Biochemist: The target is an ABM domain-containing protein with this sequence: MSNTRVRVVARVVALPDQVEEVKTILLGLIEPTRQEDGCIVYELLQNQKDPSDFTFVEEWESQELLNTHLATPHLTKAASQLQGLITAEPDIRVYQLLR

The starting binder is a nanobody: EVQLVESGGGLVQPGGSLRLSCAASGRTFSTNTMAWYRQAPGKGRELVAGITSRGSTNYADSVKGRFTISRDNAKNTLYLQMNSLRPEDTAVYYCAASNLWHPPDAFDDESFYAYWGQGTLVTVSS

A model of the two together, with the target as the first chain:
Amino acid sequence: MSNTRVRVVARVVALPDQVEEVKTILLGLIEPTRQEDGCIVYELLQNQKDPSDFTFVEEWESQELLNTHLATPHLTKAASQLQGLITAEPDIRVYQLLR
Amino acid sequence: EVQLVESGGGLVQPGGSLRLSCAASGRTFSTNTMAWYRQAPGKGRELVAGITSRGSTNYADSVKGRFTISRDNAKNTLYLQMNSLRPEDTAVYYCAASNLWHPPDAFDDESFYAYWGQGTLVTVSS
Repeated sequence: MSNTRVRVVARVVALPDQVEEVKTILLGLIEPTRQEDGCIVYELLQNQKDPSDFTFVEEWESQELLNTHLATPHLTKAASQLQGLITAEPDIRVYQLLR
Repeated sequence: EVQLVESGGGLVQPGGSLRLSCAASGRTFSTNTMAWYRQAPGKGRELVAGITSRGSTNYADSVKGRFTISRDNAKNTLYLQMNSLRPEDTAVYYCAASNLWHPPDAFDDESFYAYWGQGTLVTVSS
């Protein structure tokens, strides 16, 4: 098995009055992303105690394929749609699985 | 219409200082990573400095200790303070802003920047 797999946790926090619109935009990323080369896991979570707090949990075959993903048209479109709807740029952290 | 417009370039002697500004219009960039890139004659474009919306910064090794990136989100403006300038700093300097999906450690990957200014020329010469 490849040891170059990467895990990603990406946090997106909606403005309080924009939660449903942000949720719709982020959900729209699921199907196109799962069709990409190298996408192993792509899941969207909503914090049960804070509905504005969304997190993607992801697994990619390589850093290179993750980088390609971040530049895709569907990510670029979502970036435009999220303008003014979120509190800060998404917090994207890339991990190596330890266990 | 979204625009990034650089200013503050010019001719300066070695050892001098210059402050570049990048005025953004047409949208706010307060939630975007921004960066300065430069391109010397006959060379590829390279990262000079980057800054996240949260204020985390990154500098090319060649400019560390001499250049300071900063931003003023209220004015939608990015700055580069350049001190102790050398002839090798001669280049066209470009302002860039990300598409939002910018990992913290990818400042030097041009593919994450969707918006670019026209550039401002800095010439360091006696």

Where do they meet?

Structural biologist: The site covers the target's helical residues from N67 to L82, a loop including Q83 and I86 to P90, and a strand from D91 to V94. The binder's CDR1 and CDR2 face the loop, while CDR3 also reaches the helices and strand. Numbering is sequential along each chain. All structures and binding effects here are computed estimates, untested by experiment.

Biochemist: How do you rate L100F in the binder's CDR3?

Structural biologist: Harmful, the prediction says. In the parent, the best design so far, L100 nestles among the target's A79, L82, I86, E89 and P90. Phenylalanine keeps the hydrophobicity, but its rigid ring may fit poorly there. The mutant has no reliable pose to confirm that.

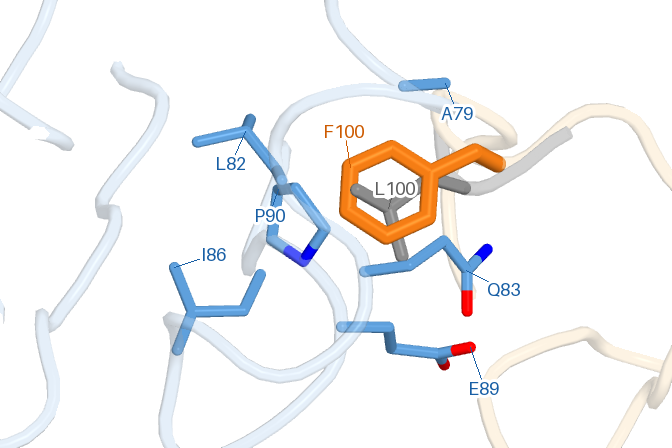
L100F, with the old side chain gray, the new one orange, and target residues including A79, L82, I86 and P90 blue. Only one of the repeated predictions is pictured each time, with dashes for its possible hydrogen bonds; some don't hold up in repeat predictions, and the text doesn't count them.

Biochemist: Does R27S gain or lose affinity?

Structural biologist: It is predicted to lose a great deal. R27 in CDR1 lies against the target's Q83. Serine may be too short to reach, although the mutant cannot be placed with confidence.

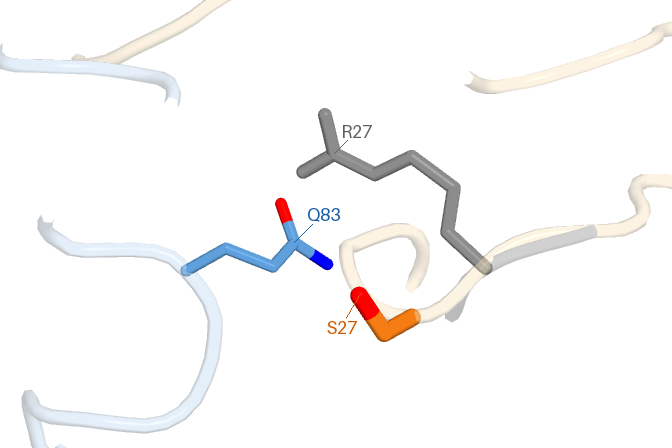
R27S laid onto the parent's pose, beside target Q83.

Biochemist: Does S53T damage the interface?

Structural biologist: Yes, binding is expected to suffer. S53 in CDR2 hydrogen-bonds to the target's E89 through both backbone and side chain. Threonine retains a hydroxyl, so its extra methyl may be the problem, but the mutant's pose is uncertain.

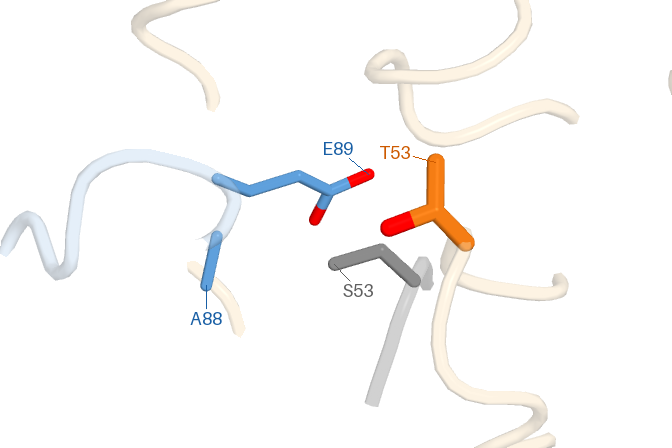
S53T beside target A88 and E89.

Biochemist: What is your verdict on L100K?

Structural biologist: Most likely harmful to predicted binding. No dependable pose emerges, but lysine would bring a charge into leucine's largely nonpolar surroundings, and the nearby target E89 apparently does not compensate.

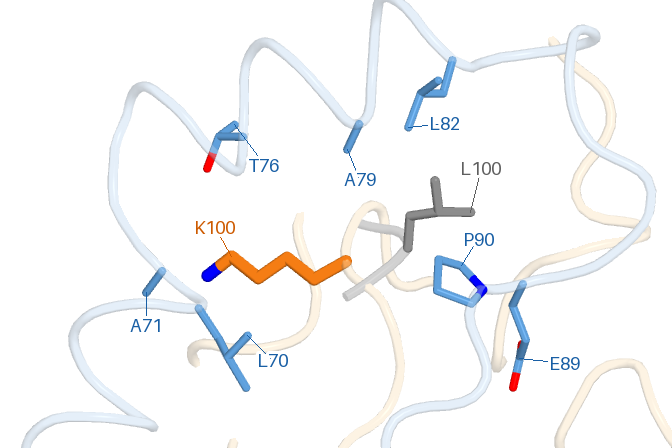
L100K overlaid on the parent's pose, with target A79, L82, E89 and P90.

Biochemist: Does affinity rise or fall with S53L?

Structural biologist: Predicted affinity falls sharply. Leucine removes the hydroxyl that bonds to the target's E89 and adds bulk. Crowding is a plausible cause, though how this mutant sits is unresolved.

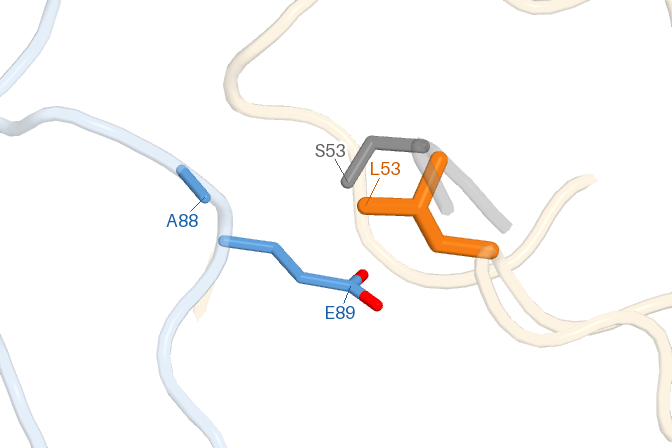
S53L with target A88 and E89.

Biochemist: Would F112I hurt binding?

Structural biologist: Yes, modelled binding suffers badly. F112 in CDR3 rests on the target's helical L70. Isoleucine is also hydrophobic but may lack the ring's reach and broad face. There is no trustworthy pose to check that against.

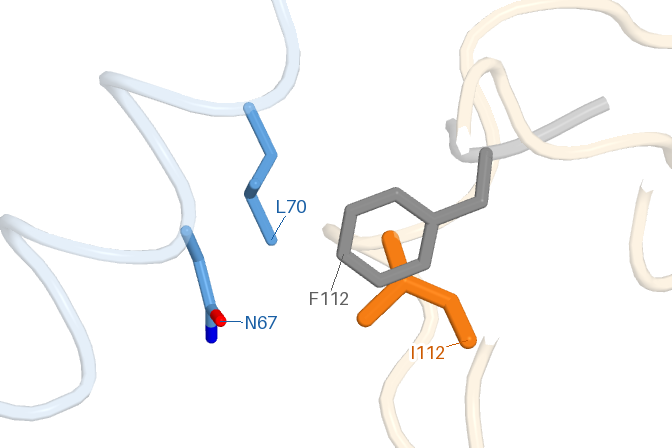
F112I near target N67 and L70.

Biochemist: How would you rate T52K?

Structural biologist: Neutral, by prediction. T52 in CDR2 only grazes the target's E89, whereas lysine forms a salt bridge with it, and the binder's W101 gains contact with target L70. The cost of desolvating and ordering lysine may cancel the benefit. The change is not kept.

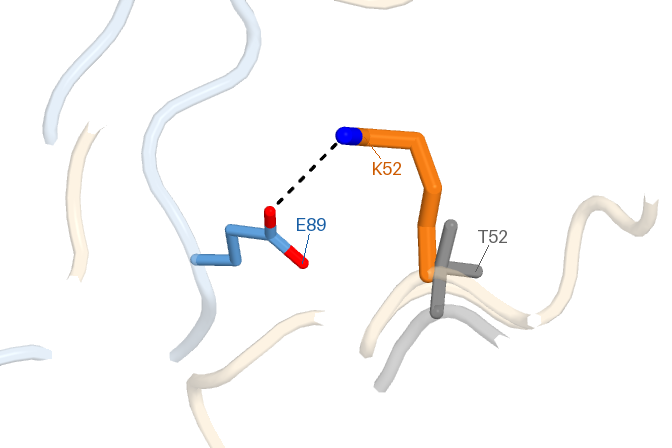
T52K beside target E89.

Biochemist: Does T28N gain or lose affinity against the parent?

Structural biologist: Neither; computed affinity is about the same. Either residue at this CDR1 position just brushes the target's Q83. The binder's T31 gains a backbone hydrogen bond with target E89, while its L100 loses contact with target L82, perhaps an even trade. The parent stays.

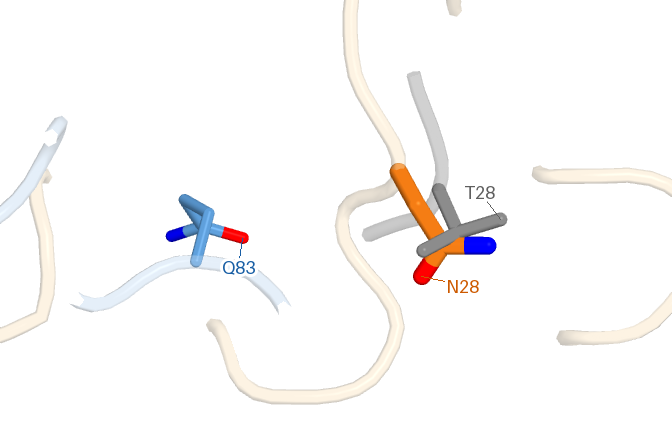
T28N beside target Q83.

Biochemist: Does P104Q damage the interface?

Structural biologist: No, it is predicted to benefit binding. P104 in CDR3 hardly meets the target's I92. Glutamine makes a backbone-to-backbone hydrogen bond with I92, and also hydrogen-bonds to and lies against target R93. Proline has a constrained backbone and no amide hydrogen, so replacing it probably lets CDR3 pair with the strand. This mutant becomes the parent.

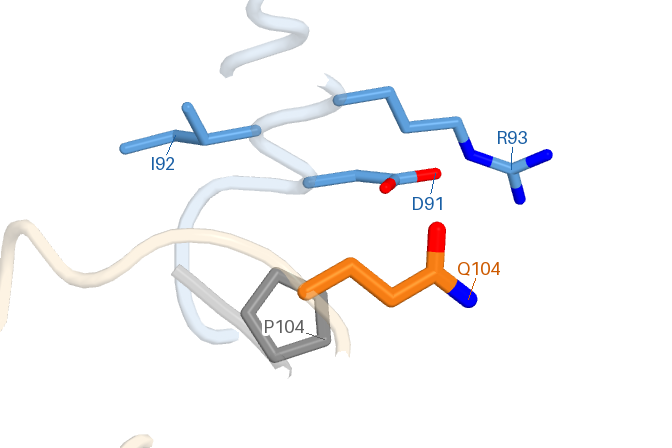
P104Q alongside target D91, I92 and R93.

Biochemist: On that parent, how does P103R rate?

Structural biologist: Very harmful, according to the prediction. P103 in CDR3 sits against the target's L70. Arginine contacts target V94 instead, and the binder's F112 loses L70 too. Giving up that hydrophobic cluster probably costs more than the new contact returns.

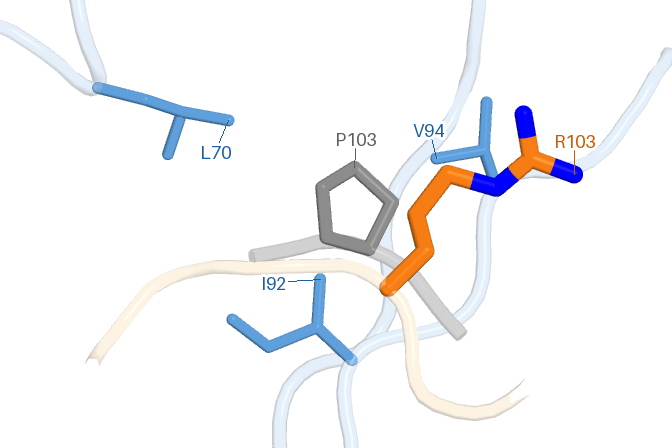
P103R with target L70, I92 and V94.

Biochemist: Which way does H102R move affinity?

Structural biologist: Strongly upward, as modelled. H102 in CDR3 only skims the target's I92, while arginine forms a salt bridge with target E89. The binder's T31 also gains a backbone hydrogen bond with E89. Arginine's long, positive side chain seems well placed to meet the carboxylate. The new parent carries P104Q/H102R.

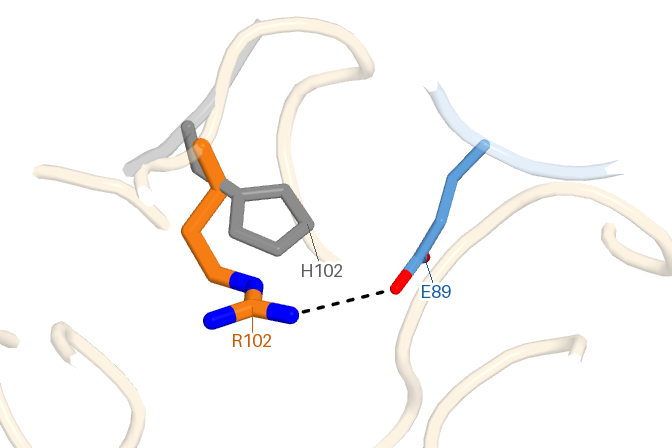
H102R with target E89.

Biochemist: Would S53V weaken that interface?

Structural biologist: Yes, predicted binding suffers greatly. In this parent, S53 fits against the target's E89 and hydrogen-bonds to its backbone, while valine makes only glancing contact with A88 and E89. The binder's R54 loses its hold on both, and its T28 loses a backbone hydrogen bond to target Q83. A new bond from binder S98 to E89 apparently cannot compensate.

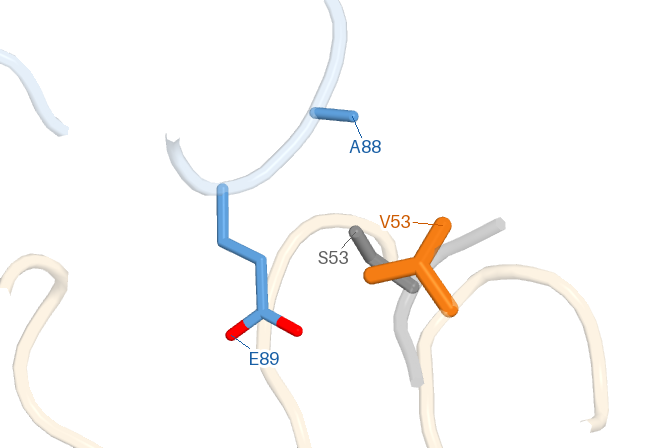
S53V next to target A88 and E89.

Biochemist: How do you judge P103I?

Structural biologist: It is expected to be very harmful. Isoleucine keeps contact with the target's L70 and adds V94, but the binder's T31 loses its backbone bond with target E89. Those contacts hardly explain so large a drop. Since arginine also fares badly, proline may be holding CDR3 in a useful shape.

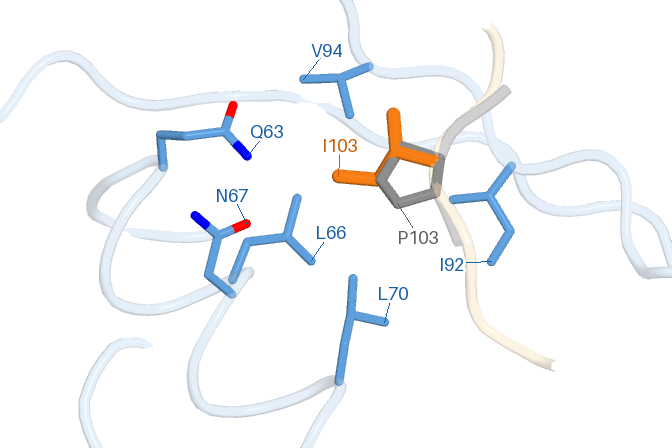
P103I among target residues including L70, I92 and V94.

Biochemist: Does S53R gain or lose affinity?

Structural biologist: It loses heavily in the prediction. Arginine lies against the target's A88, giving up serine's bond to E89 without forming a salt bridge. As with valine, the binder's R54 and T28 lose their loop contacts. Its S98 gains a bond to E89 and its P103 meets target I92, seemingly to little avail.

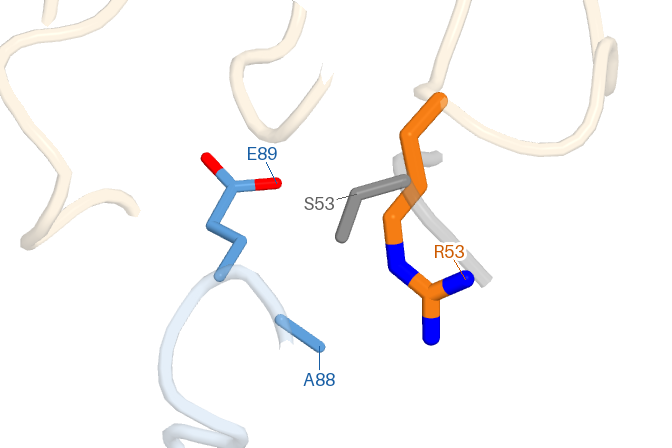
S53R near target A88 and E89.

Biochemist: Is F112Q damaging?

Structural biologist: Yes, computed binding weakens. Phenylalanine covers the target's L70, whereas glutamine finds no lasting contact, and the binder's T28 loses its bond to target Q83. Together with the isoleucine mutant, this suggests that a large nonpolar ring suits the spot.

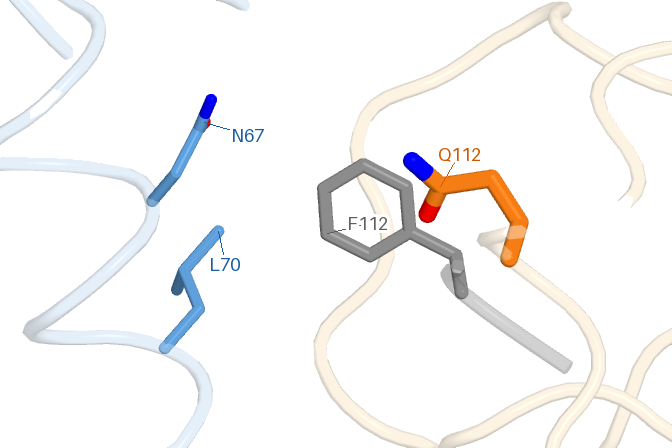
F112Q with target N67 and L70.

Biochemist: How does Q104R rate as a change?

Structural biologist: Most likely neutral for predicted binding. Arginine preserves the backbone bond with the target's I92 and the contact with R93. It adds a salt bridge to target D91 but brings its charge close to the positive R93, so attraction and repulsion may cancel. Q104 stays.

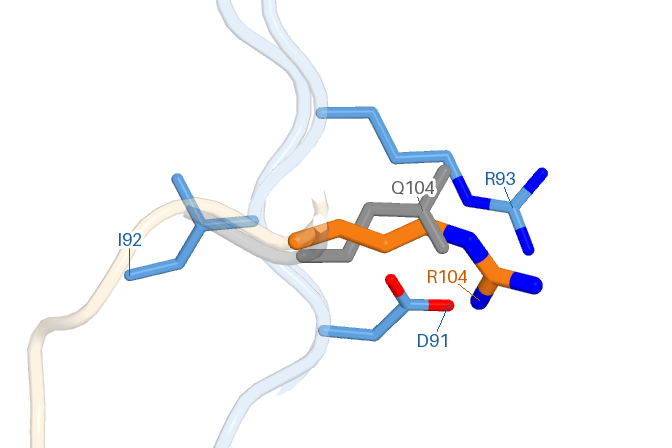
Q104R alongside target D91, I92 and R93.

Biochemist: Does T52A raise or lower affinity?

Structural biologist: It lowers modelled affinity. Both residues make only marginal contact with the target's E89, though the binder's T28 loses its bond to target Q83. The local contacts offer no clear reason. Threonine, like the tolerated lysine, may support CDR2 in a way that the smaller alanine cannot.

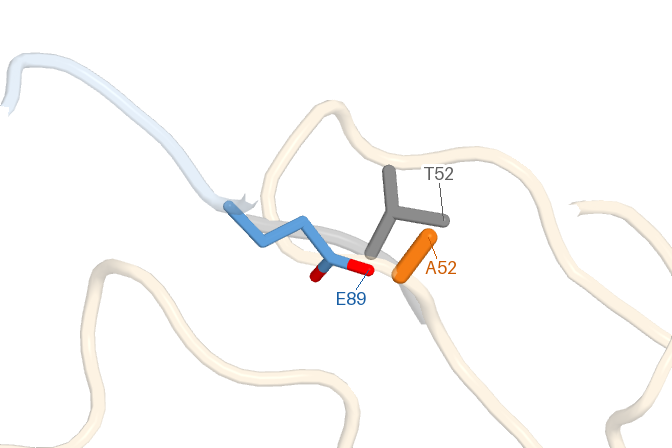
T52A beside target E89.

Biochemist: Would S53N harm the interface?

Structural biologist: Yes, binding is predicted to suffer severely. Asparagine leans on the target's A88 in place of serine's contacts with E89. Again the binder's S98 gains a bond to E89 while its R54 and T28 lose their loop contacts. Polarity alone seems insufficient, and serine's small size probably lets CDR2 settle close to the target.

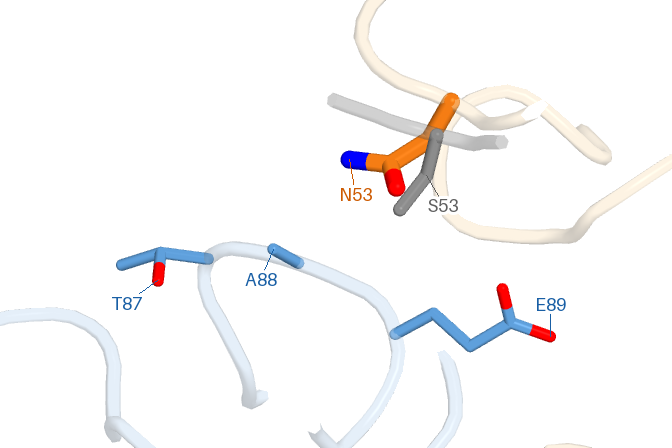
S53N with target T87, A88 and E89.

Biochemist: Which design comes out best overall?

Structural biologist: The P104Q/H102R mutant, which has a confidently modelled interface and is predicted to bind far better than the starting nanobody. Its sequence is: EVQLVESGGGLVQPGGSLRLSCAASGRTFSTNTMAWYRQAPGKGRELVAGITSRGSTNYADSVKGRFTISRDNAKNTLYLQMNSLRPEDTAVYYCAASNLWRPQDAFDDESFYAYWGQGTLVTVSS

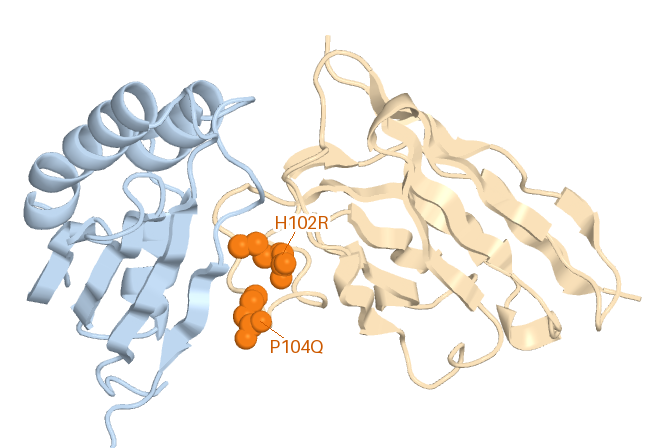
The whole final complex, with the target pale blue, the binder pale orange, and the binder's R102 and Q104 side chains as orange spheres.

Biochemist: So what does this target want from a binder?

Structural biologist: The predictions favor a polar network around the target's E89, with hydrogen bonds from the binder's T31, T33, S53 and R54 and a salt bridge from R102. Nearby, the binder's long R27 side chain and T28 backbone hold target Q83.

They also favor hydrophobic cover for the helices. The binder's L100 and W101 share the target's A79, L82 and P90, while its P103 and aromatic F112 cover target L70. At binder position 104, glutamine and arginine serve about equally, probably because either allows backbone pairing with target I92.

The predictions argue against enlarging the binder's S53, replacing P103, trimming R27 or T52, removing the ring at 112, or putting phenylalanine or lysine at 100. An added salt bridge is no guarantee of improvement: it accompanies a large predicted gain at 102, but no clear gain at 52 or 104.